Designing a minibinder against the RecO N-terminal domain-containing protein

The binder covers a mostly helical surface of the target, where nonpolar side chains lie among polar and charged ones, with a strand and short stretches of loop also contributing. The target is a bacterial DNA replication/recombination mediator RecO N-terminal domain-containing protein. The binder has 63 residues and meets it with two helices and the loop between them.

Target sequence: MKIKSHALVLKTTIFKESSLIIRLFTREKGKSTYIVKAAMRQKSPNKAIYQQLNEVEINYTHHPKKQIHPVYSVKLVNDWENICADLKKTVLCTSMLEIIDKSYDEEIPDTKTYDTLQSVMLYFDHNNKNLNNAFYYFILHFLKNSEYDILSAKKHPIILRFQQKNPNLLDDLNLIFDLDLNGMHKSKNMPNYERKIMTRFMSELVRYHFPDVKSFKVAKDLFS

Starting binder: SKEREEEFMAEVREQAKKIIRNDGAIFFGMKSSEGKTLDEQVDDMIEFLRPFVERELKKYLRQ

A model of the two together, with the target as the first chain:
Amino acid sequence: MKIKSHALVLKTTIFKESSLIIRLFTREKGKSTYIVKAAMRQKSPNKAIYQQLNEVEINYTHHPKKQIHPVYSVKLVNDWENICADLKKTVLCTSMLEIIDKSYDEEIPDTKTYDTLQSVMLYFDHNNKNLNNAFYYFILHFLKNSEYDILSAKKHPIILRFQQKNPNLLDDLNLIFDLDLNGMHKSKNMPNYERKIMTRFMSELVRYHFPDVKSFKVAKDLFS
Amino acid sequence: SKEREEEFMAEVREQAKKIIRNDGAIFFGMKSSEGKTLDEQVDDMIEFLRPFVERELKKYLRQ
């Protein structure tokens, strides 16, 4: 069955000299793996379309028994030019993709997280202020959508440890979670000291729930 | 263009230092920053972002 899907590129790997194996985060099917056969033999700028971060529209044939789906065509939707030209925006966006890539099982859809990720990337592409708040906003919504409701988990070990440093931690998290991305450039900016603590907190929180968010252990089995 | 490449990479390293100083190490996909110097953390960030750094360098060298 031929399917059209809107997606963000998580990772691209060369396979058997001329092909690309691409991992996408798709709105309708979640994280899924595709093959672009003979992509390296195409003498065109279209290879750049498959770069990490790119938003693409792909056409592929779905076979219920296959783990890797052949791609027949691709269109570039967004190359995120203003993100890629800014080191901080690139770091934050690449970090969001790493979280997605290492946390999801294959082919489990999460449309809420997809829409949040795309909206935060749009914010980064158009705004230069409060980038950290948008990043924290993504992490909190991602955890909620992954069934880790940390805002209701008062005895969470990471929360308890960081509340000693910031007694207002839960109030700060609720404020960030409730932010409207359309008005986020107007939200209060944290001082550097508070952002460092919050970034460390977010790091430990995500790794507590998703210990694989650090390395590439399982990718070997997919490409052998 | 070796001088221009060194100029570009020096600016990337200064931007990376600024990010780490102001916000802490950005951790996802990066190695732990525990016990590392600032320069080691910058090395980790550049390694994490290598495809983008290389792409932006290529654009810079074309100018």
């Amino acid at each position: 069955m031929k399917i059209k899907s809107h997606a963000l590129v998580l990772k691209t790997t060369i396979f058997k000299e001329s092909s690309l194996i691409i991992r996408l985060f798709t709105r309708e099917k979640g994280k899924s793996t595709y093959i672009v056969k003979a992509a390296m033999r195409q003498k065109s700028p279209n290879k750049a379309i498959y770069q990490q971060l790119n938003e693409v529209e792909i056409n592929y044939t779905h076979h219920p028994k296959k783990q890797i789906h052949p791609v027949y065509s691709v269109k570039l939707v967004n190359d995120w030019e203003n993100i890629c030209a800014d080191l901080k925006k690139t770091v934050l966006c690449t970090s969001m993709l790493e979280i997605i890539d290492k946390s999801y099982d294959e082919e489990i859809p999460d449309t809420k997280t997809y829409d949040t990720l795309q909206s935060v990337m749009l914010y980064f592409d158009h705004n230069n202020k409060n980038l950290n708040n948008a990043f924290y906003y993504f992490i909190l919504h991602f955890l909620k959508n992954s069934e880790y409701d940390i805002l209701s988990a008062k005895k969470h070990p990471i929360i308890l440890r960081f509340q000693q440093k910031n007694p207002n931690l839960l109030d700060d998290l609720n404020l960030i979670f409730d932010l409207d991305l359309n008005g986020m450039h107007k939200s209060k900016n944290m001082p550097n000291y508070e952002r460092k603590i919050m970034t460390r907190f977010m790091s430990e929180l995500v790794r507590y729930h998703f210990p694989d968010v650090k390395s590439f252990k399982v990718a070997k089995d997919l490409f052998s | 263009s070796k001088e221009r490449e060194e100029e570009f990479m020096a600016e990337v390293r200064e931007q990376a230092k600024k990010i780490i100083r102001n916000d802490g190490a950005i951790f996802f996909g990066m190695k732990s920053s525990e016990g590392k110097t600032l320069d080691e953390q910058v090395d980790d960030m550049i390694e994490f972002l290598r495809p983008f750094v290389e792409r932006e360098l290529k654009k810079y060298l074309r100018q």

All structures and binding effects described here come from computation rather than experiment. Each candidate makes one mutation in the baseline, which is the best design up to that point.

1. Q: Binder Phe52, in helix 2, rests against target Gln52, Leu53, Cys84 and Thr90. What does Phe52 to Ile do? A: Predicted affinity rises, and Ile52 enters the baseline. The isoleucine keeps the contacts with target Leu53, Cys84 and Thr90, while binder Arg55 gains a hydrogen bond to target Asn54. A compact, branched hydrophobic group probably fits this patch better than a ring.

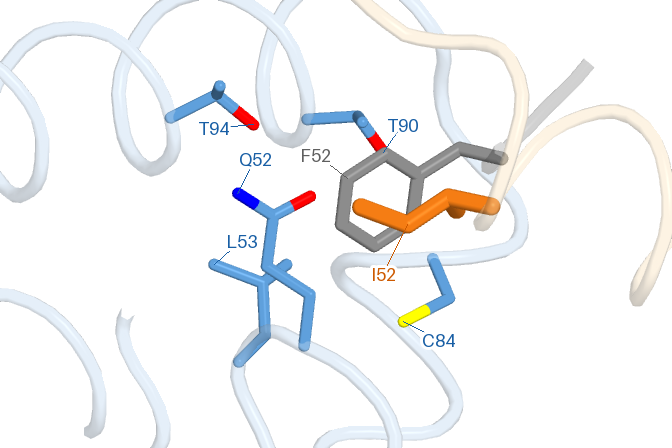
Phe52 to Ile, with the old side chain gray, the new one orange, and target Gln52, Leu53, Cys84, Thr90 and Thr94 blue. Throughout, dashed lines are the polar contacts of just the one model drawn; the discussion ignores those that don't recur across predictions.

2. Q: Binder Leu49, in helix 2, contacts target Leu87, Thr90, Val91 and Thr94. How does Leu49 to Ala fare? A: This candidate is more likely to bind, by the model, and becomes the baseline. Alanine only grazes target Leu87 and Thr90, but binder Gln15 now hydrogen bonds to the backbone of that leucine, and binder Phe48 reaches target Val91. Less bulk may let the neighboring residues settle closer.

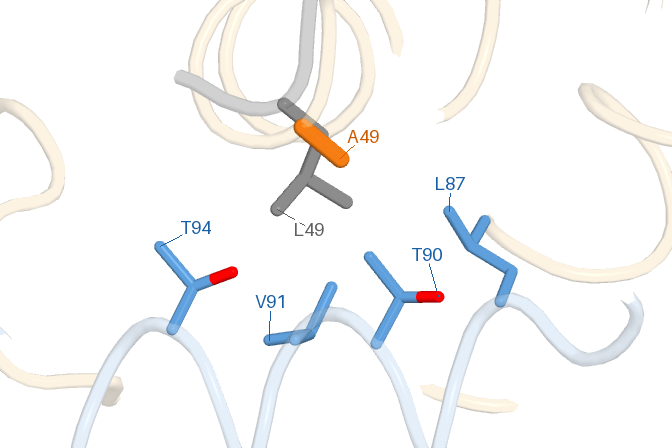
Leu49 to Ala, beside target Leu87, Thr90, Val91 and Thr94.

3. Q: Binder Asp23, in helix 1, forms salt bridges with target Lys88 and Arg195 and a hydrogen bond to target Asn132. What follows from Asp23 to Ala? A: Predicted affinity falls, so Asp23 stays. Alanine makes none of these interactions and merely brushes target Lys196, while binder Asn22 loses its hydrogen bond to target Asn192. This basic patch appears to favor a negatively charged partner.

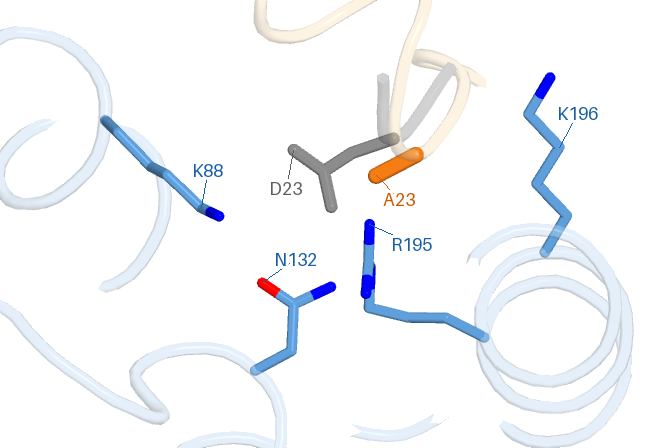
Asp23 to Ala, with target Lys88, Asn132, Arg195 and Lys196.

4. Q: Binder Val12, in helix 1, leans on target Leu87. Does Val12 to Ser make a difference? A: Predicted affinity is about the same, and the baseline keeps valine. The small, polar serine hardly reaches target Leu87, which suggests that the original nonpolar contact contributes little.

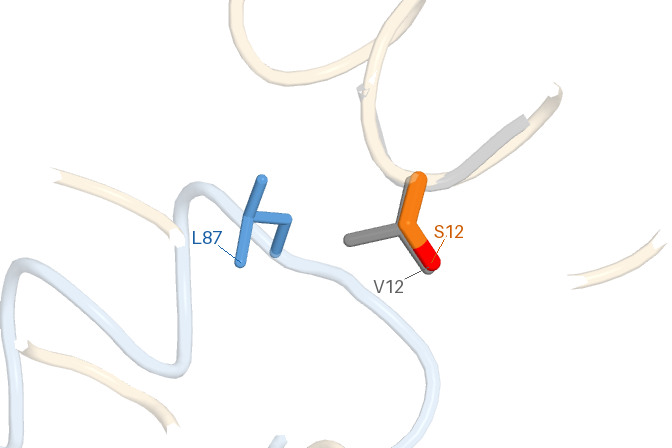
Val12 to Ser, next to target Leu87.

5. Q: Binder Phe48, in helix 2, lies against target Val91 and Thr94. What is the effect of Phe48 to Tyr? A: By the model, binding is about as likely as before, and Phe48 remains. Tyrosine preserves those contacts, touches target Ser95 and hydrogen bonds to target Glu98. The new bond may only repay the cost of taking the hydroxyl out of water.

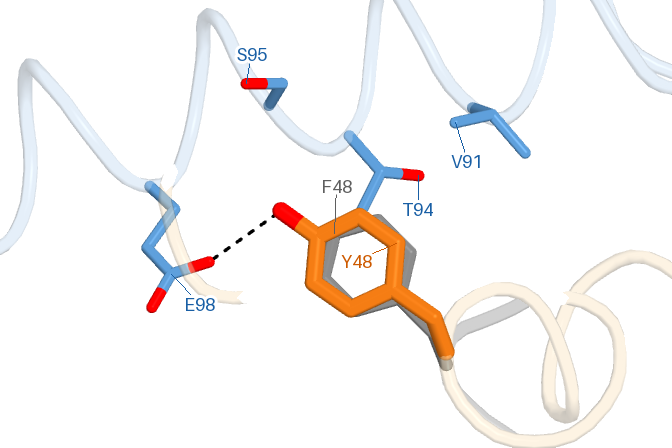
Phe48 to Tyr, with target Val91, Thr94, Ser95 and Glu98.

6. Q: Binder Gly29, in the loop, makes only faint contact with target Glu98. What happens with Gly29 to Glu? A: The candidate is less likely to bind, by the model, and is set aside. The new side chain presses against target Glu98, and binder Phe28 loses contact with that residue. Repulsion between the negative charges is a likely cause, though the loop may also need glycine's flexibility.

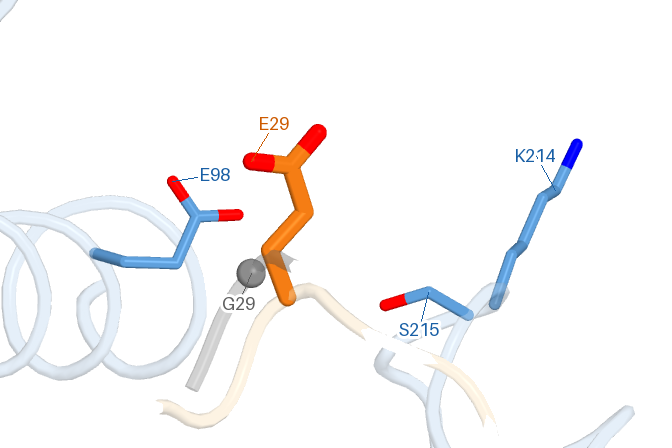
Gly29 to Glu, with target Glu98, Lys214 and Ser215.

7. Q: Binder Ile19, in helix 1, sits against target Leu87 and Lys88. How does the design respond to Ile19 to Asp? A: Predicted affinity falls steeply, and Ile19 is kept. Aspartate still touches target Lys88 but lies near the like charge of target Asp86. The binder shifts, and its Gln15 loses the hydrogen bond to target Leu87. Repulsion and lost hydrophobic packing probably act together.

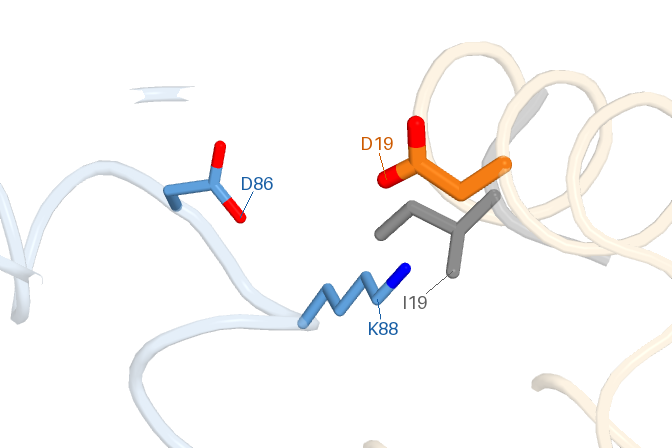
Ile19 to Asp, with target Asp86 and Lys88 and the baseline laid onto the candidate's pose.

8. Q: Binder Phe27, in the loop, touches target Val91 and Leu92. What comes of Phe27 to Tyr? A: There is little change in predicted affinity, so the baseline stands. Tyrosine stays on target Val91 but gives up Leu92. Neither that contact nor the added hydroxyl seems to matter much.

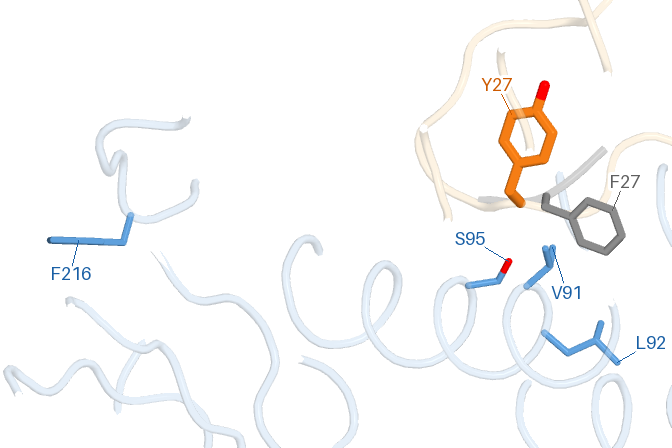
Phe27 to Tyr, with target Val91, Leu92, Ser95 and Phe216.

9. Q: Binder Pro51, in helix 2, is just within reach of target Gln51 and Gln52. What does Pro51 to Asp do? A: The model rates binding about equally likely, and Pro51 stays. Aspartate touches the same glutamines just as lightly. The position probably lies at the rim of the interface, where a charge can remain in water.

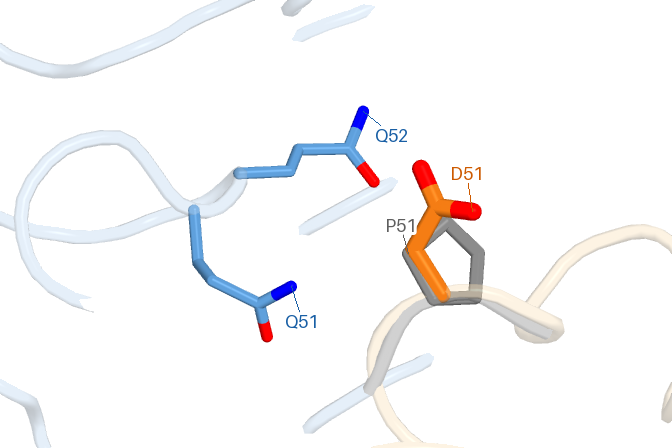
Pro51 to Asp, near target Gln51 and Gln52.

10. Q: Binder Met45, in helix 2, rests on target Val91. How does Met45 to Trp turn out? A: The candidate is far less likely to bind, by the model, so methionine is retained. Tryptophan also rests on target Val91, and the contacts do not explain the drop. Its large, rigid ring may be harder to accommodate than a flexible chain.

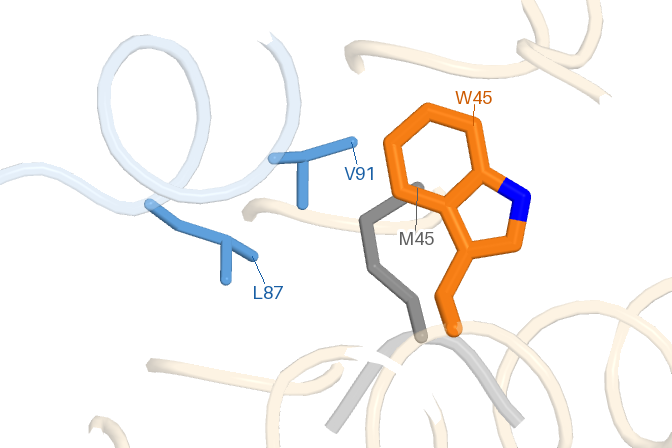
Met45 to Trp, beside target Leu87 and Val91.

11. Q: The ring of binder Phe27 meets target Val91 and Leu92. What about the polar replacement Phe27 to Asn? A: Predicted affinity holds roughly level, and the baseline is unchanged. Asparagine has no lasting contact with the target, while binder Ile26 picks up target Val91. The ring appears dispensable, perhaps because its neighbors in the loop can adjust.

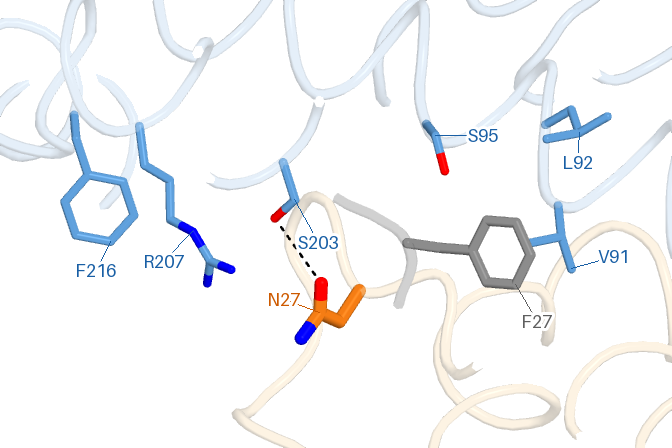
Phe27 to Asn, with target residues including Val91, Leu92 and Ser95.

12. Q: With binder Phe27 still on target Val91 and Leu92, what is the result of Phe27 to Leu? A: Binding is again about as likely, by the model, and Phe27 stays. Leucine retains the contact with target Val91. Since aromatic, aliphatic and polar residues fare alike here, this side chain probably adds little to the interface.

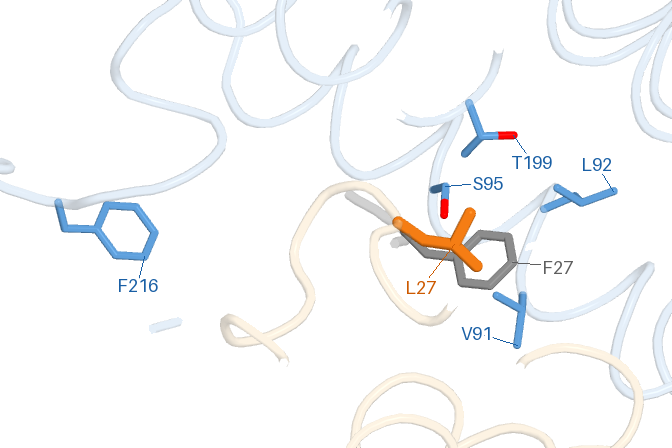
Phe27 to Leu, with target residues including Val91, Leu92 and Thr199.

13. Q: Binder Arg55, in helix 2, lies along target Gln51 and hydrogen bonds to target Asn54. What does Arg55 to Tyr bring? A: Predicted affinity rises, and Tyr55 is carried forward. Tyrosine only skims target Ala48 and Gln51, so its own contacts do not account for the gain. Farther away, binder Ile26 gains contact with target Lys196 and a backbone hydrogen bond to target Ser203, and binder Phe27 reaches target Phe135. The benefit may come indirectly from a better seated loop.

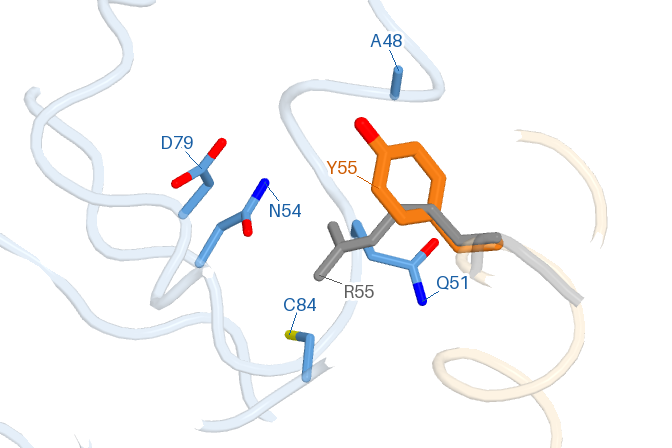
Arg55 to Tyr, with target residues including Ala48, Gln51 and Asn54.

14. Q: Binder Phe48 now spans target Val91, Thr94, Ser95 and Glu98. What happens with Phe48 to Ile? A: By the model, binding becomes much less likely, and Phe48 is kept. Isoleucine holds the other contacts but misses target Val91, and binder Ile26 loses its hold on target Lys196, Arg200 and Ser203. Because tyrosine is tolerated here, the reach and flat face of an aromatic ring seem to be what counts.

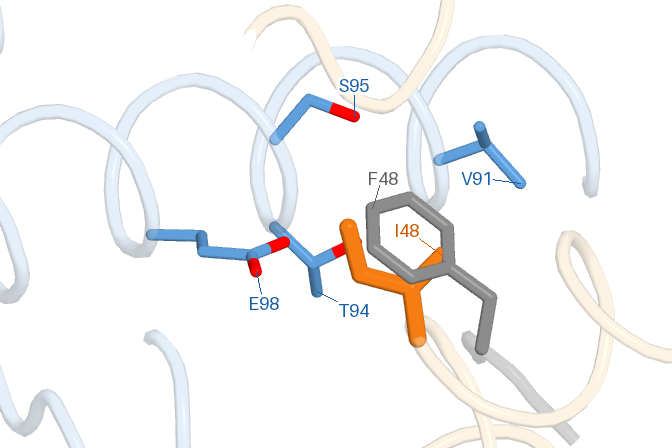
Phe48 to Ile, with target Val91, Thr94, Ser95 and Glu98.

15. Q: Binder Ile26, in the loop, contacts target Lys196, Thr199 and Arg200, and its backbone hydrogen bonds to target Ser203. How does Ile26 to Phe compare? A: Predicted affinity hardly moves, leaving Ile26 in place. Phenylalanine packs against only target Arg200, but the backbone bond survives. That bond may matter more than the exact shape of the side chain.

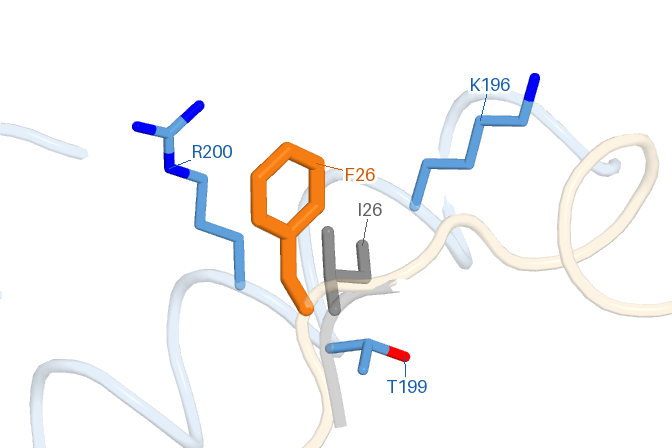
Ile26 to Phe, beside target Lys196, Thr199 and Arg200.

16. Q: Binder Asp23 pairs with target Lys88 and Arg195 and hydrogen bonds to target Asn132. What does Asp23 to Glu do? A: Predicted affinity falls, and aspartate remains. Glutamate preserves these interactions, but binder Asn22 loses its backbone hydrogen bond to target Arg195, and binder Ile26 leaves target Lys196 and Thr199. The longer chain probably displaces its neighbors. Together with the alanine result, this suggests that both charge and length matter.

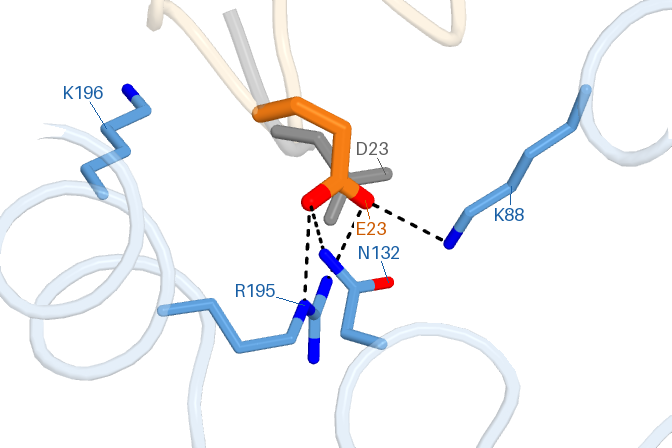
Asp23 to Glu, with target Lys88, Asn132, Arg195 and Lys196.

17. Q: Binder Phe28, in the loop, sits among target Glu98, Ile99, Lys102, Ser203, Val206 and Arg207, with backbone hydrogen bonds to target Ser95 and Ser203. What follows from Phe28 to Glu? A: Predicted affinity falls sharply, so the baseline keeps Phe28. The binder changes position, and glutamate forms a salt bridge with target Arg200 in place of the old contacts. The ring probably anchors the loop in a partly nonpolar pocket, where burying a carboxylate would be costly.

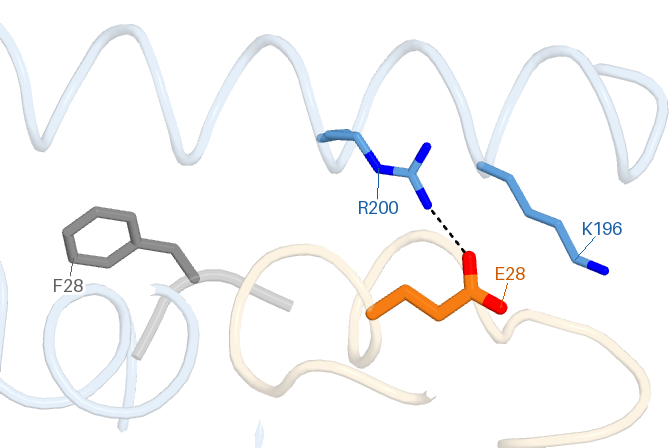
Phe28 to Glu, with target Lys196 and Arg200 and the baseline laid onto the candidate's pose.

18. Q: Binder Ile52 nestles against target Gln51, Gln52, Leu53, Cys84 and Thr90. How does Ile52 to Gln fare? A: The model finds this candidate far less likely to bind, and Ile52 stays. Glutamine hydrogen bonds to the backbone of target Gln52 and still touches target Leu53 and Thr90, but no longer Cys84. The binder's loop also loses contacts. A polar bond seems a poor substitute for hydrophobic packing here.

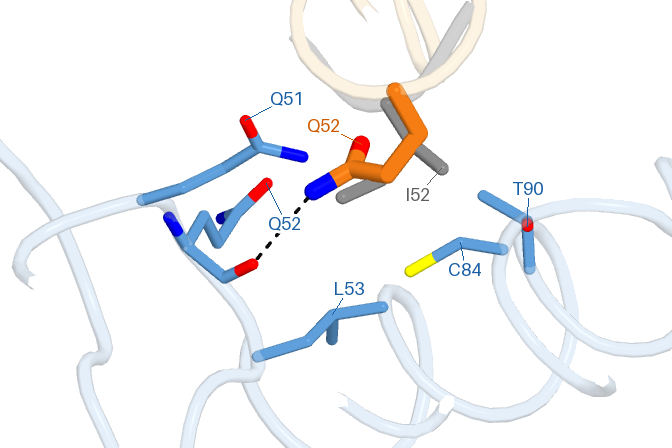
Ile52 to Gln, with target Gln51, Gln52, Leu53, Cys84 and Thr90.

The best design overall is candidate 13, which combines Phe52 to Ile, Leu49 to Ala and Arg55 to Tyr. By the model, it is far more likely to bind than the starting binder, and its interface is predicted with confidence.

Final binder: SKEREEEFMAEVREQAKKIIRNDGAIFFGMKSSEGKTLDEQVDDMIEFARPIVEYELKKYLRQ

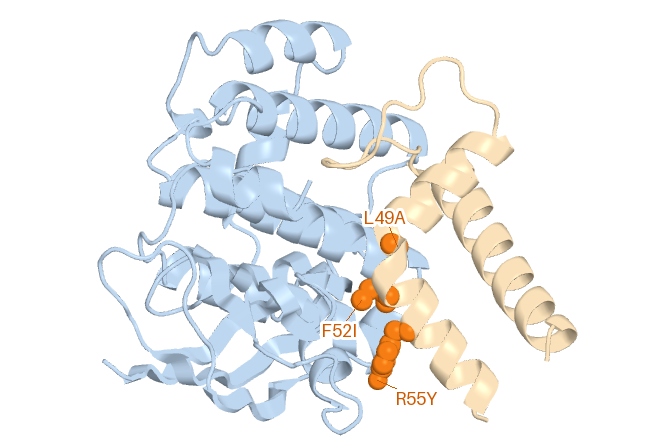
The whole final complex, with the target pale blue, the binder pale orange and the side chains that differ from the start as orange spheres.

Against this target, the predictions favor hydrophobic anchors of the right shape, supported by a well placed negative charge. On the binder, they favor Phe28 in the pocket by target Ile99 and Val206, an aromatic ring at 48 over target Val91 and Thr94, Ile19 against target Leu87, and Ile52 against target Leu53 and Cys84. At binder position 23, aspartate suits target Lys88 and Arg195 better than alanine or glutamate does. Alanine is preferred to leucine at 49, and tyrosine to arginine at 55, apparently for the contacts they allow elsewhere. Binder positions 12, 26, 27 and 51 tolerate the replacements tried.

The predictions disfavor acidic residues at binder positions 19 and 29, which lie near target Asp86 and Glu98 respectively. They also argue against tryptophan's bulk at binder position 45, against losing the ring at 48, and against trading the packing at 28 or 52 for a salt bridge or hydrogen bond.